Biochemist: The target is a bacterial DUF3768 domain-containing protein.

Target sequence: MSTSPTLAQINDAFRARIGVPTFGDAIPGRFVFTQSIQALSPEAQIELWVLVRDFDDFSEDNDPYGEHDFGAIEHPEAGTVFWKIDYYDPTLSIGSEDPLDLSKTCRVLTVLLAEEW

Starting minibinder: QKEKSLAQQRREKFDEQRANRGVNGAEELRRILENIQLVYDPNDPESAKEFVRYLLRLLTLAIERGSSPEIIKIIIEMIASFFQ

The two are predicted to dock like this:
């Protein structure tokens, strides 16, 4: 059994914590809903939280490096919605030196409409 | 020329943006954060309080709109998870 997680494993574990309290094992990072997402109906907002949390539609076309860091969701009200994970340094100033090193990385998962992209 | 799938085109745009982050990364993040009303940071207790307030507002709206029992249940379960 590997003693070091892959990027996909870290990103999946991070994404799984959308909307849940920390239990002392939180991967450093933030979850961000844009104003346009927050303007959607409560049904759409909740559905998007769930769809992003449970996203598993990775393929060679959308995830060629196996990182599980980006996805597109089609929603009846919102249309095309993207989610993405960006890797920043702990001060959110520049890109992370090493996304596998949690002490040097702050993840930012953003959920946004395709038109905001 | 081979036709790239939509998924492939979207991935390439994301990769390009990531490659440019060193030049415009902090600016992009600042712009995003300035336009946001909801940020949840699990390492910040004040962020958790604000998120619970957001969920309570969402629950109120869902009830007023007559959202399905499934949606209302999800919101209630999310809120309840913060009070264990």
């Amino acid at each position: 059994m590997s003693t070091s997680p892959t990027l996909a494993q870290i990103n999946d574990a991070f994404r799984a914590r959308i909307g849940v309290p920390t239990f002392g094992d939180a991967i450093p990072g933030r979850f961000v809903f844009t104003q346009s997402i927050q303007a959607l109906s409560p049904e759409a907002q909740i559905e998007l939280w769930v769809l992003v949390r449970d996203f598993d539609d990775f393929s060679e076309d959308n995830d060629p490096y196996g990182e599980h860091d980006f996805g597109a969701i089609e929603h009846p009200e919102a249309g095309t919605v993207f989610w993405k994970i960006d890797y920043y340094d702990p001060t959110l100033s520049i890109g992370s030196e090493d996304p596998l090193d949690l002490s040097k990385t702050c993840r930012v998962l953003t959920v946004l409409l395709a038109e905001e992209w | 020329q081979k036709e790239k799938s939509l998924a492939q085109q979207r991935r390439e745009k994301f990769d390009e943006q990531r490659a440019n982050r060193g030049v415009n990364g902090a600016e992009e993040l600042r712009r995003i954060l300035e336009n946001i009303q909801l940020v949840y940071d699990p390492n910040d207790p004040e962020s958790a309080k604000e998120f619970v307030r957001y969920l309570l507002r969402l629950l109120t709206l869902a009830i007023e709109r007559g959202s399905s029992p499934e949606i209302i249940k999800i919101i209630i379960e999310m809120i309840a998870s913060f009070f264990q």

Structural biologist: All the structures and effects here come from computational prediction, with no binding measurements behind them.

Biochemist: With the starting design as the parent, what does F14W+R65V do?

Structural biologist: Predicted affinity is lower, so the parent stays. In helix 1, W14 keeps the phenylalanine's contacts with target D69, F70, K84 and W117, adding I85 and a hydrogen bond to D86. In helix 3, V65 loses the arginine's contact with target P42 and its salt bridge to E43. The bulkier ring or the missing charge could be responsible.

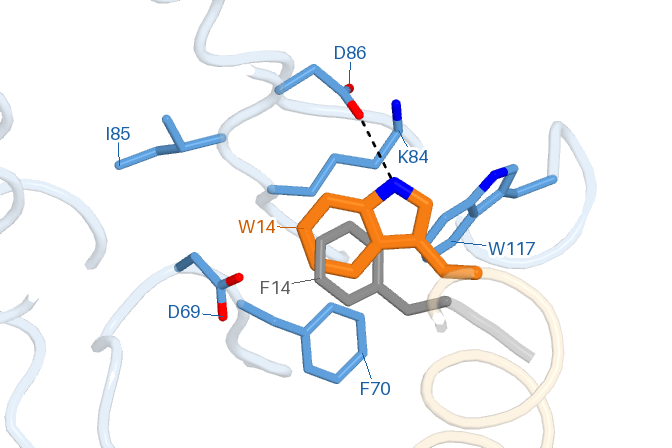
F14W beside target D69, F70, K84, D86 and W117, with the old side chain gray, the new one orange and target residues blue. These views use one predicted model apiece and draw its polar contacts as dashes; only those that persist from model to model count as bonds in the text.

Biochemist: What about S81R, in helix 4?

Structural biologist: Predicted affinity is about the same, and the edit is not kept. Serine rests against target P21, whereas arginine leaves that contact and sits near the similarly charged target R53. That looks unfavorable, but no net cost shows.

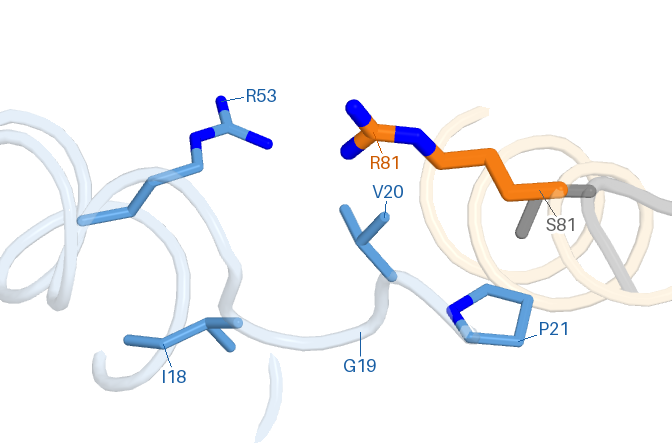
S81R with target G19, P21 and R53.

Biochemist: And I36G, in the loop before the binder's strand?

Structural biologist: It is predicted to be helpful, and this variant becomes the parent. Isoleucine lies against target V32 and F33, while glycine only grazes Q35 and Q38. The contacts don't explain the gain, though glycine's backbone freedom may let the loop settle more comfortably.

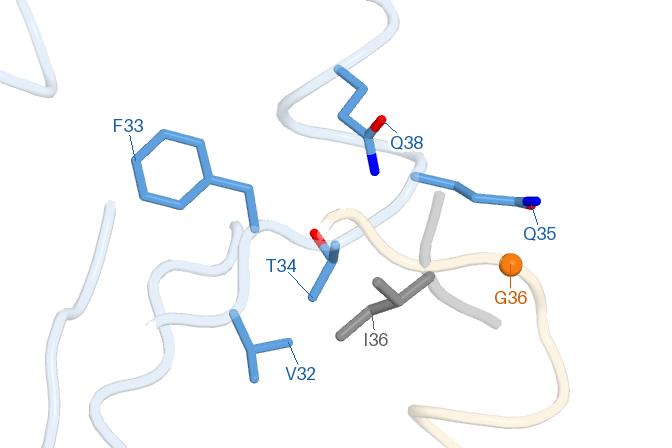
I36G with target V32, F33, Q35 and Q38.

Biochemist: How does Q37A fare, next door?

Structural biologist: Predicted affinity is higher, so it is carried forward. Glutamine leans on target T34 and Q35, a stretch that alanine merely brushes. Meanwhile, the backbone of binder G36 gains a hydrogen bond to target Q38, and binder E28 gains a salt bridge to target K84. A smaller side chain may help the neighboring backbone fit.

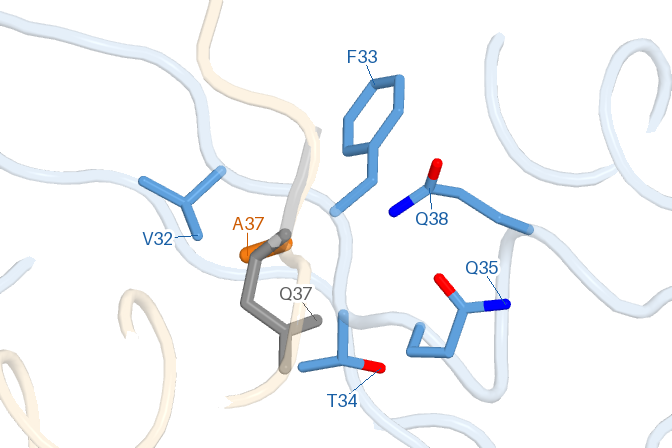
Q37A with target T34, Q35 and Q38.

Biochemist: What happens with R21V+Y54L?

Structural biologist: The pair is predicted to be harmless, without displacing the parent. In the loop after helix 1, V21 still touches target Y88 but loses the arginine's hydrogen bond to it and salt bridge to D86. In helix 3, L54 trades the tyrosine's hydrogen bond to target Q45 for packing against W49. Those polar links seem dispensable, unless the edits offset each other.

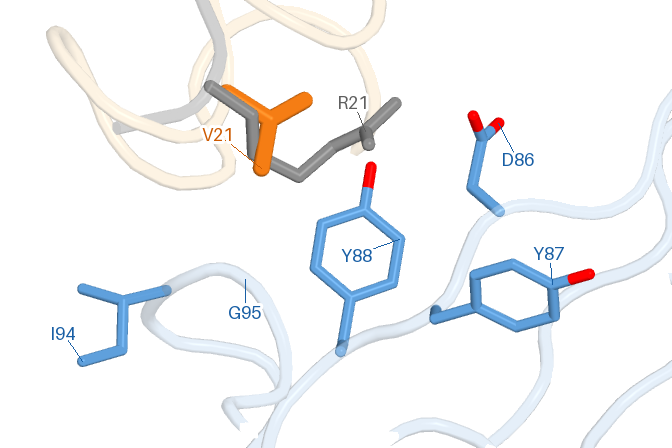
R21V with target D86, Y88 and G95.

Biochemist: And Y54A+L58V, both in helix 3?

Structural biologist: Predicted affinity is much lower, and both edits are dropped. A54 has no consistent partner, and V58 keeps target P42 and I46, but neither reaches target Q45 as the originals do. Binder I71 also loses target I46. Shortening side chains a helical turn apart probably leaves this patch poorly filled, though their shares of the loss can't be separated.

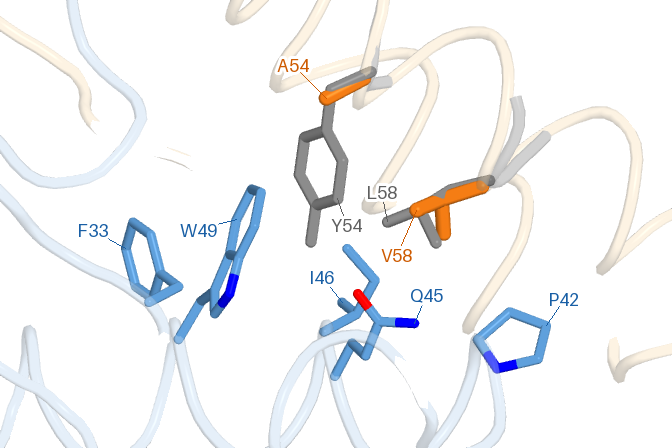
Y54A+L58V with target P42, Q45, I46 and W49.

Biochemist: What does R10L+P42R do?

Structural biologist: It is predicted to be harmful, so the parent stands. In helix 1, L10 retains target F70 and F82 and adds A114 and W117. The binder's loop proline touches target T22 and F31; its replacement hydrogen-bonds to T22 and the backbones of I27 and G29, but approaches the positive target R17. Charge repulsion, lost proline rigidity or removal of binder R10 might outweigh the new contacts.

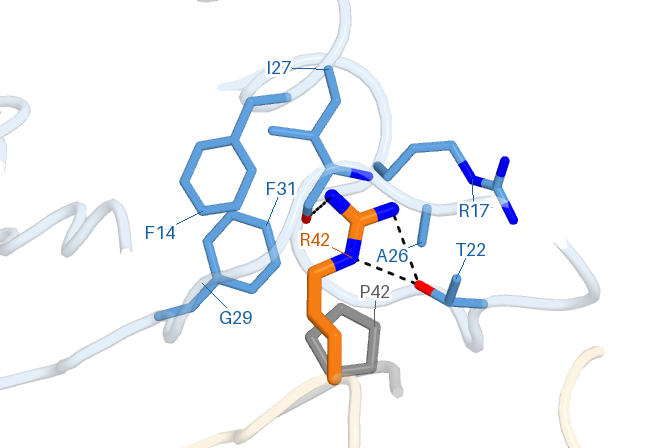
Binder P42R with target R17, T22, I27, G29 and F31.

Biochemist: How about F14D+D41Q?

Structural biologist: This variant has lower predicted affinity and is set aside. D14 gives up the ring's packing with target F70, K84 and W117, and puts a negative charge near target D69. Just past the binder's strand, Q41 replaces a salt bridge to target R30 with a hydrogen bond. Both changes plausibly cost something.

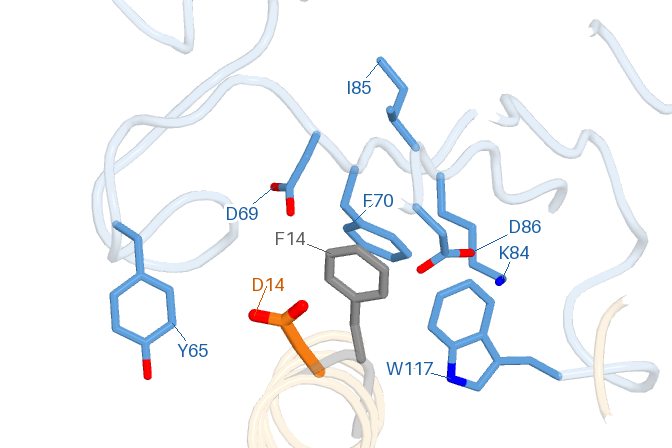
F14D with target D69, F70, K84 and W117.

Biochemist: What does R65H change?

Structural biologist: Predicted affinity hardly moves, and the parent is retained. Histidine only skims target P42 and E43, losing the arginine's salt bridge. That bridge therefore appears optional, which casts some suspicion on F14W in the earlier pair, although valine and histidine need not behave alike.

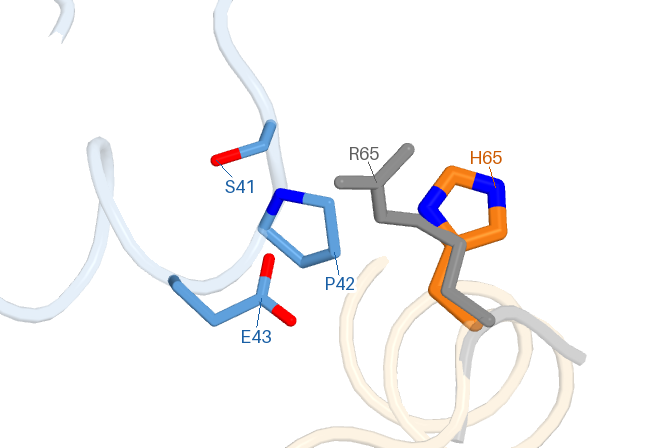
R65H with target S41, P42 and E43.

Biochemist: And A7V+A26I?

Structural biologist: Together they are predicted to be helpful, giving a new parent. In helix 1, position 7 shifts its contact from target D61 to N62. In helix 2, I26 keeps target Y88 and S93 and adds L92, while the alanine's backbone hydrogen bond to S93 disappears. Binder F14 also picks up target I85. Larger nonpolar side chains may cover the surface better, but neither edit can be credited alone.

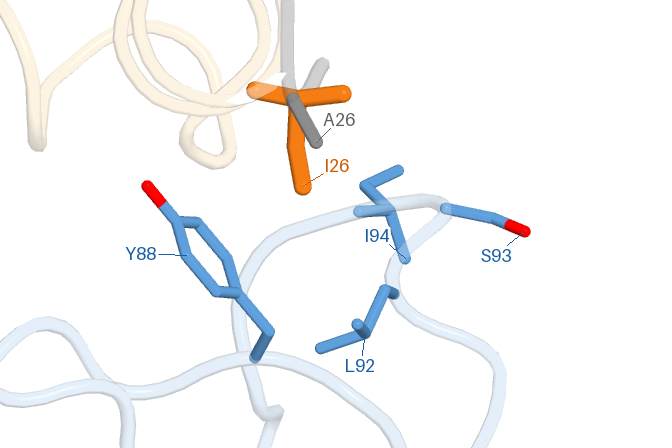
A26I with target Y88, L92 and S93.

Biochemist: What comes of R18Q+E28R?

Structural biologist: Predicted affinity is lower, so neither is kept. In helix 1, R18 forms salt bridges with target E67 and D69 and a hydrogen bond to the I85 backbone, all lost with glutamine. In helix 2, R28 still reaches target W117 but cannot pair with K84 as glutamate does. The likely problem is that both edits undo matched charges.

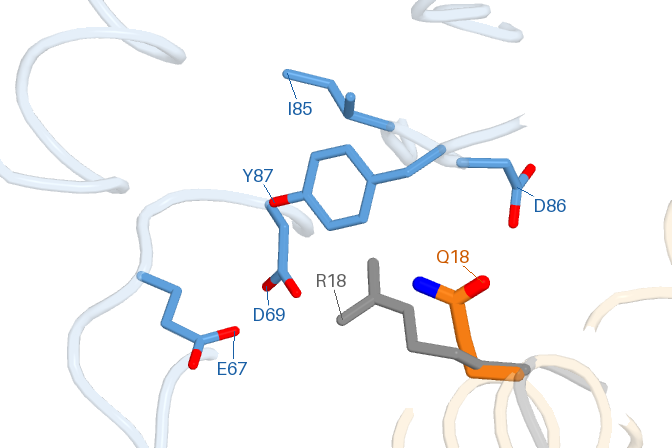
R18Q with target E67, D69, I85 and Y87.

Biochemist: How does Y40I, on the strand, compare?

Structural biologist: It is predicted to be harmless, though the parent keeps tyrosine. Isoleucine loses target G19 and the hydrogen bond to the V20 backbone, but touches W49 and preserves both packing and backbone pairing with F31. That pairing may matter more than the tyrosine hydroxyl.

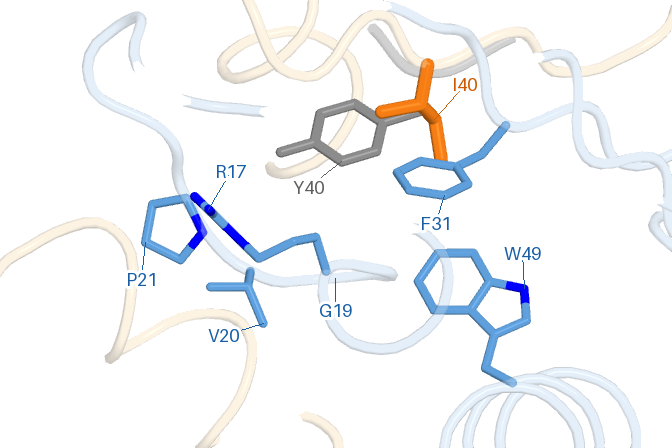
Y40I with target G19, V20, F31 and W49.

Biochemist: What about R10N?

Structural biologist: Asparagine gives lower predicted affinity and is not adopted. It still meets target F70, F82 and W117, but lacks the arginine's hydrogen bonds to the backbones of A114 and W117. The site seems to favor a long side chain with a hydrogen-bonding tip, which leucine also fails to supply.

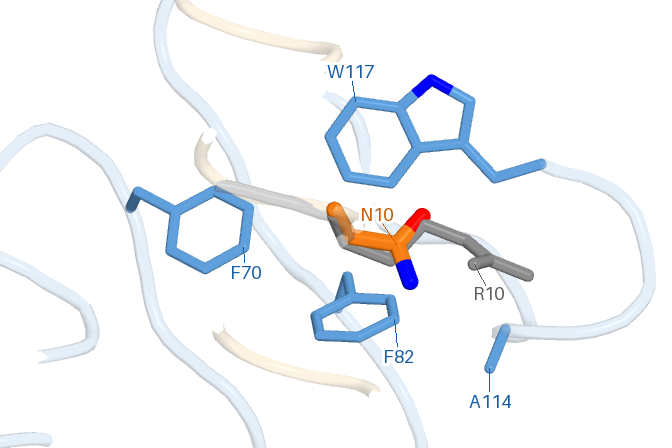
R10N with target F70, F82, A114 and W117.

Biochemist: And F14Y?

Structural biologist: That edit is predicted to be harmful, so phenylalanine stays. Tyrosine keeps the same neighbors and adds hydrogen bonds to target D69 and the I85 backbone, while binder R18 loses its own bond to that backbone. The hydroxyl may be competing with the arginine, so added hydrogen bonds need not be a gain.

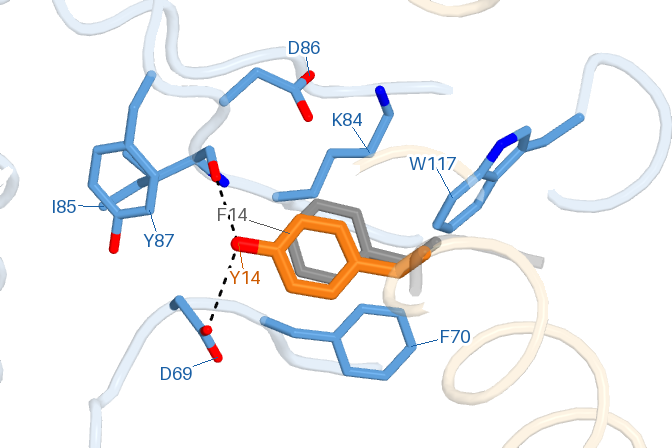
F14Y with target D69, F70, K84, I85 and W117.

Biochemist: What does L38A do on the strand?

Structural biologist: Predicted affinity is lower, leaving the parent unchanged. Like leucine, alanine pairs with the backbone of target F33 and touches F33 and Q38. Those partners don't explain the drop, but a methyl group presumably fills the space less well.

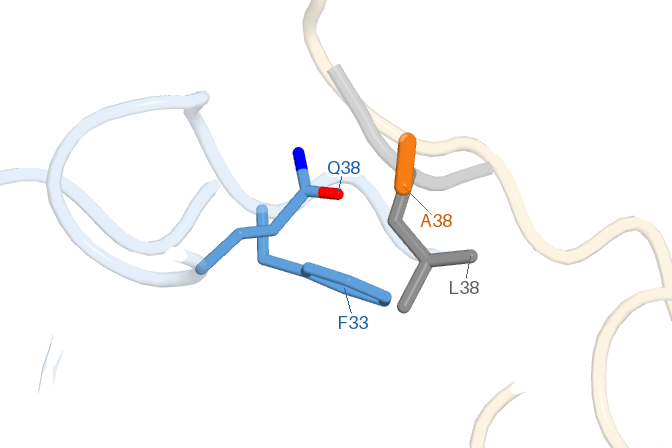
L38A with target F33 and Q38.

Biochemist: How does R21V+E28N fare?

Structural biologist: The combination is predicted to be harmful and is discarded. In this parent, R21 touches target I94 and makes a backbone hydrogen bond with G95; valine instead rests against Y88 and G95. N28 loses the glutamate's salt bridge to target K84 and hydrogen bond to W117. Since R21V is tolerated alongside Y54L, E28N is the likelier cause, though that comparison involves a different parent.

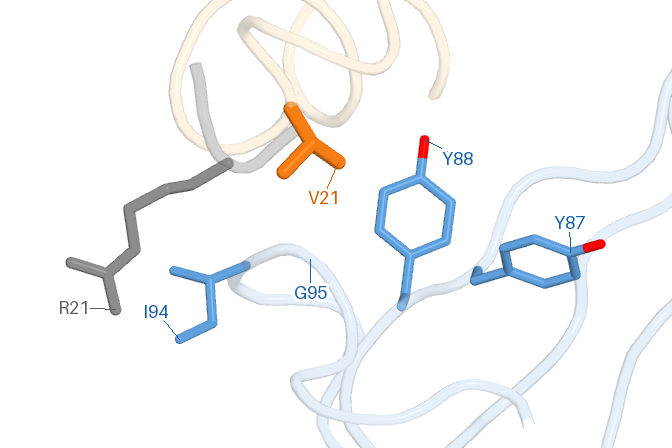
R21V with target Y88, I94 and G95.

Biochemist: Which design comes out best overall?

Structural biologist: The one carrying A7V+A26I+I36G+Q37A. Its predicted affinity is much higher than the starting design's, and its interface is modelled with confidence.

Final sequence: QKEKSLVQQRREKFDEQRANRGVNGIEELRRILENGALVYDPNDPESAKEFVRYLLRLLTLAIERGSSPEIIKIIIEMIASFFQ

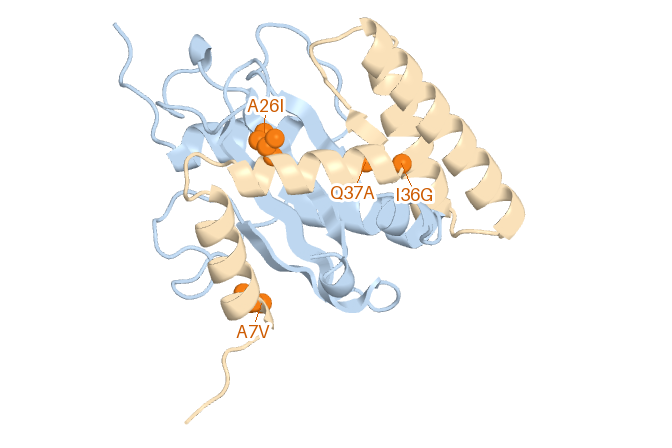
The whole final complex, with the target pale blue, the binder pale orange and side chains that differ from the start as orange spheres.

Biochemist: So what does this target want from a binder?

Structural biologist: On helix 1, the predictions favor phenylalanine at 14, against target F70, K84 and W117. Arginines flank it, with binder R10 reaching the target backbone at A114 and W117, and binder R18 facing the acidic target E67 and D69. On helix 2, they favor glutamate at 28, opposite target K84, and isoleucine at 26, together with valine back at 7. The evidence for binder positions 7, 18, 26 and 28 comes only from paired edits.

The binder's strand pairs with target F31 and F33 and does best with leucine at 38, preceded by small residues at 36 and 37. Position 40 accepts tyrosine or isoleucine. Helix 3 appears to need bulky, largely hydrophobic side chains at 54 and 58 to cover target P42, Q45, I46 and W49, while binder positions 21 and 65 look more forgiving.

The predictions argue against adding polarity at binder position 14, shortening 10 or 38, removing the charges at 18 and 28, and above all shrinking 54 and 58 together.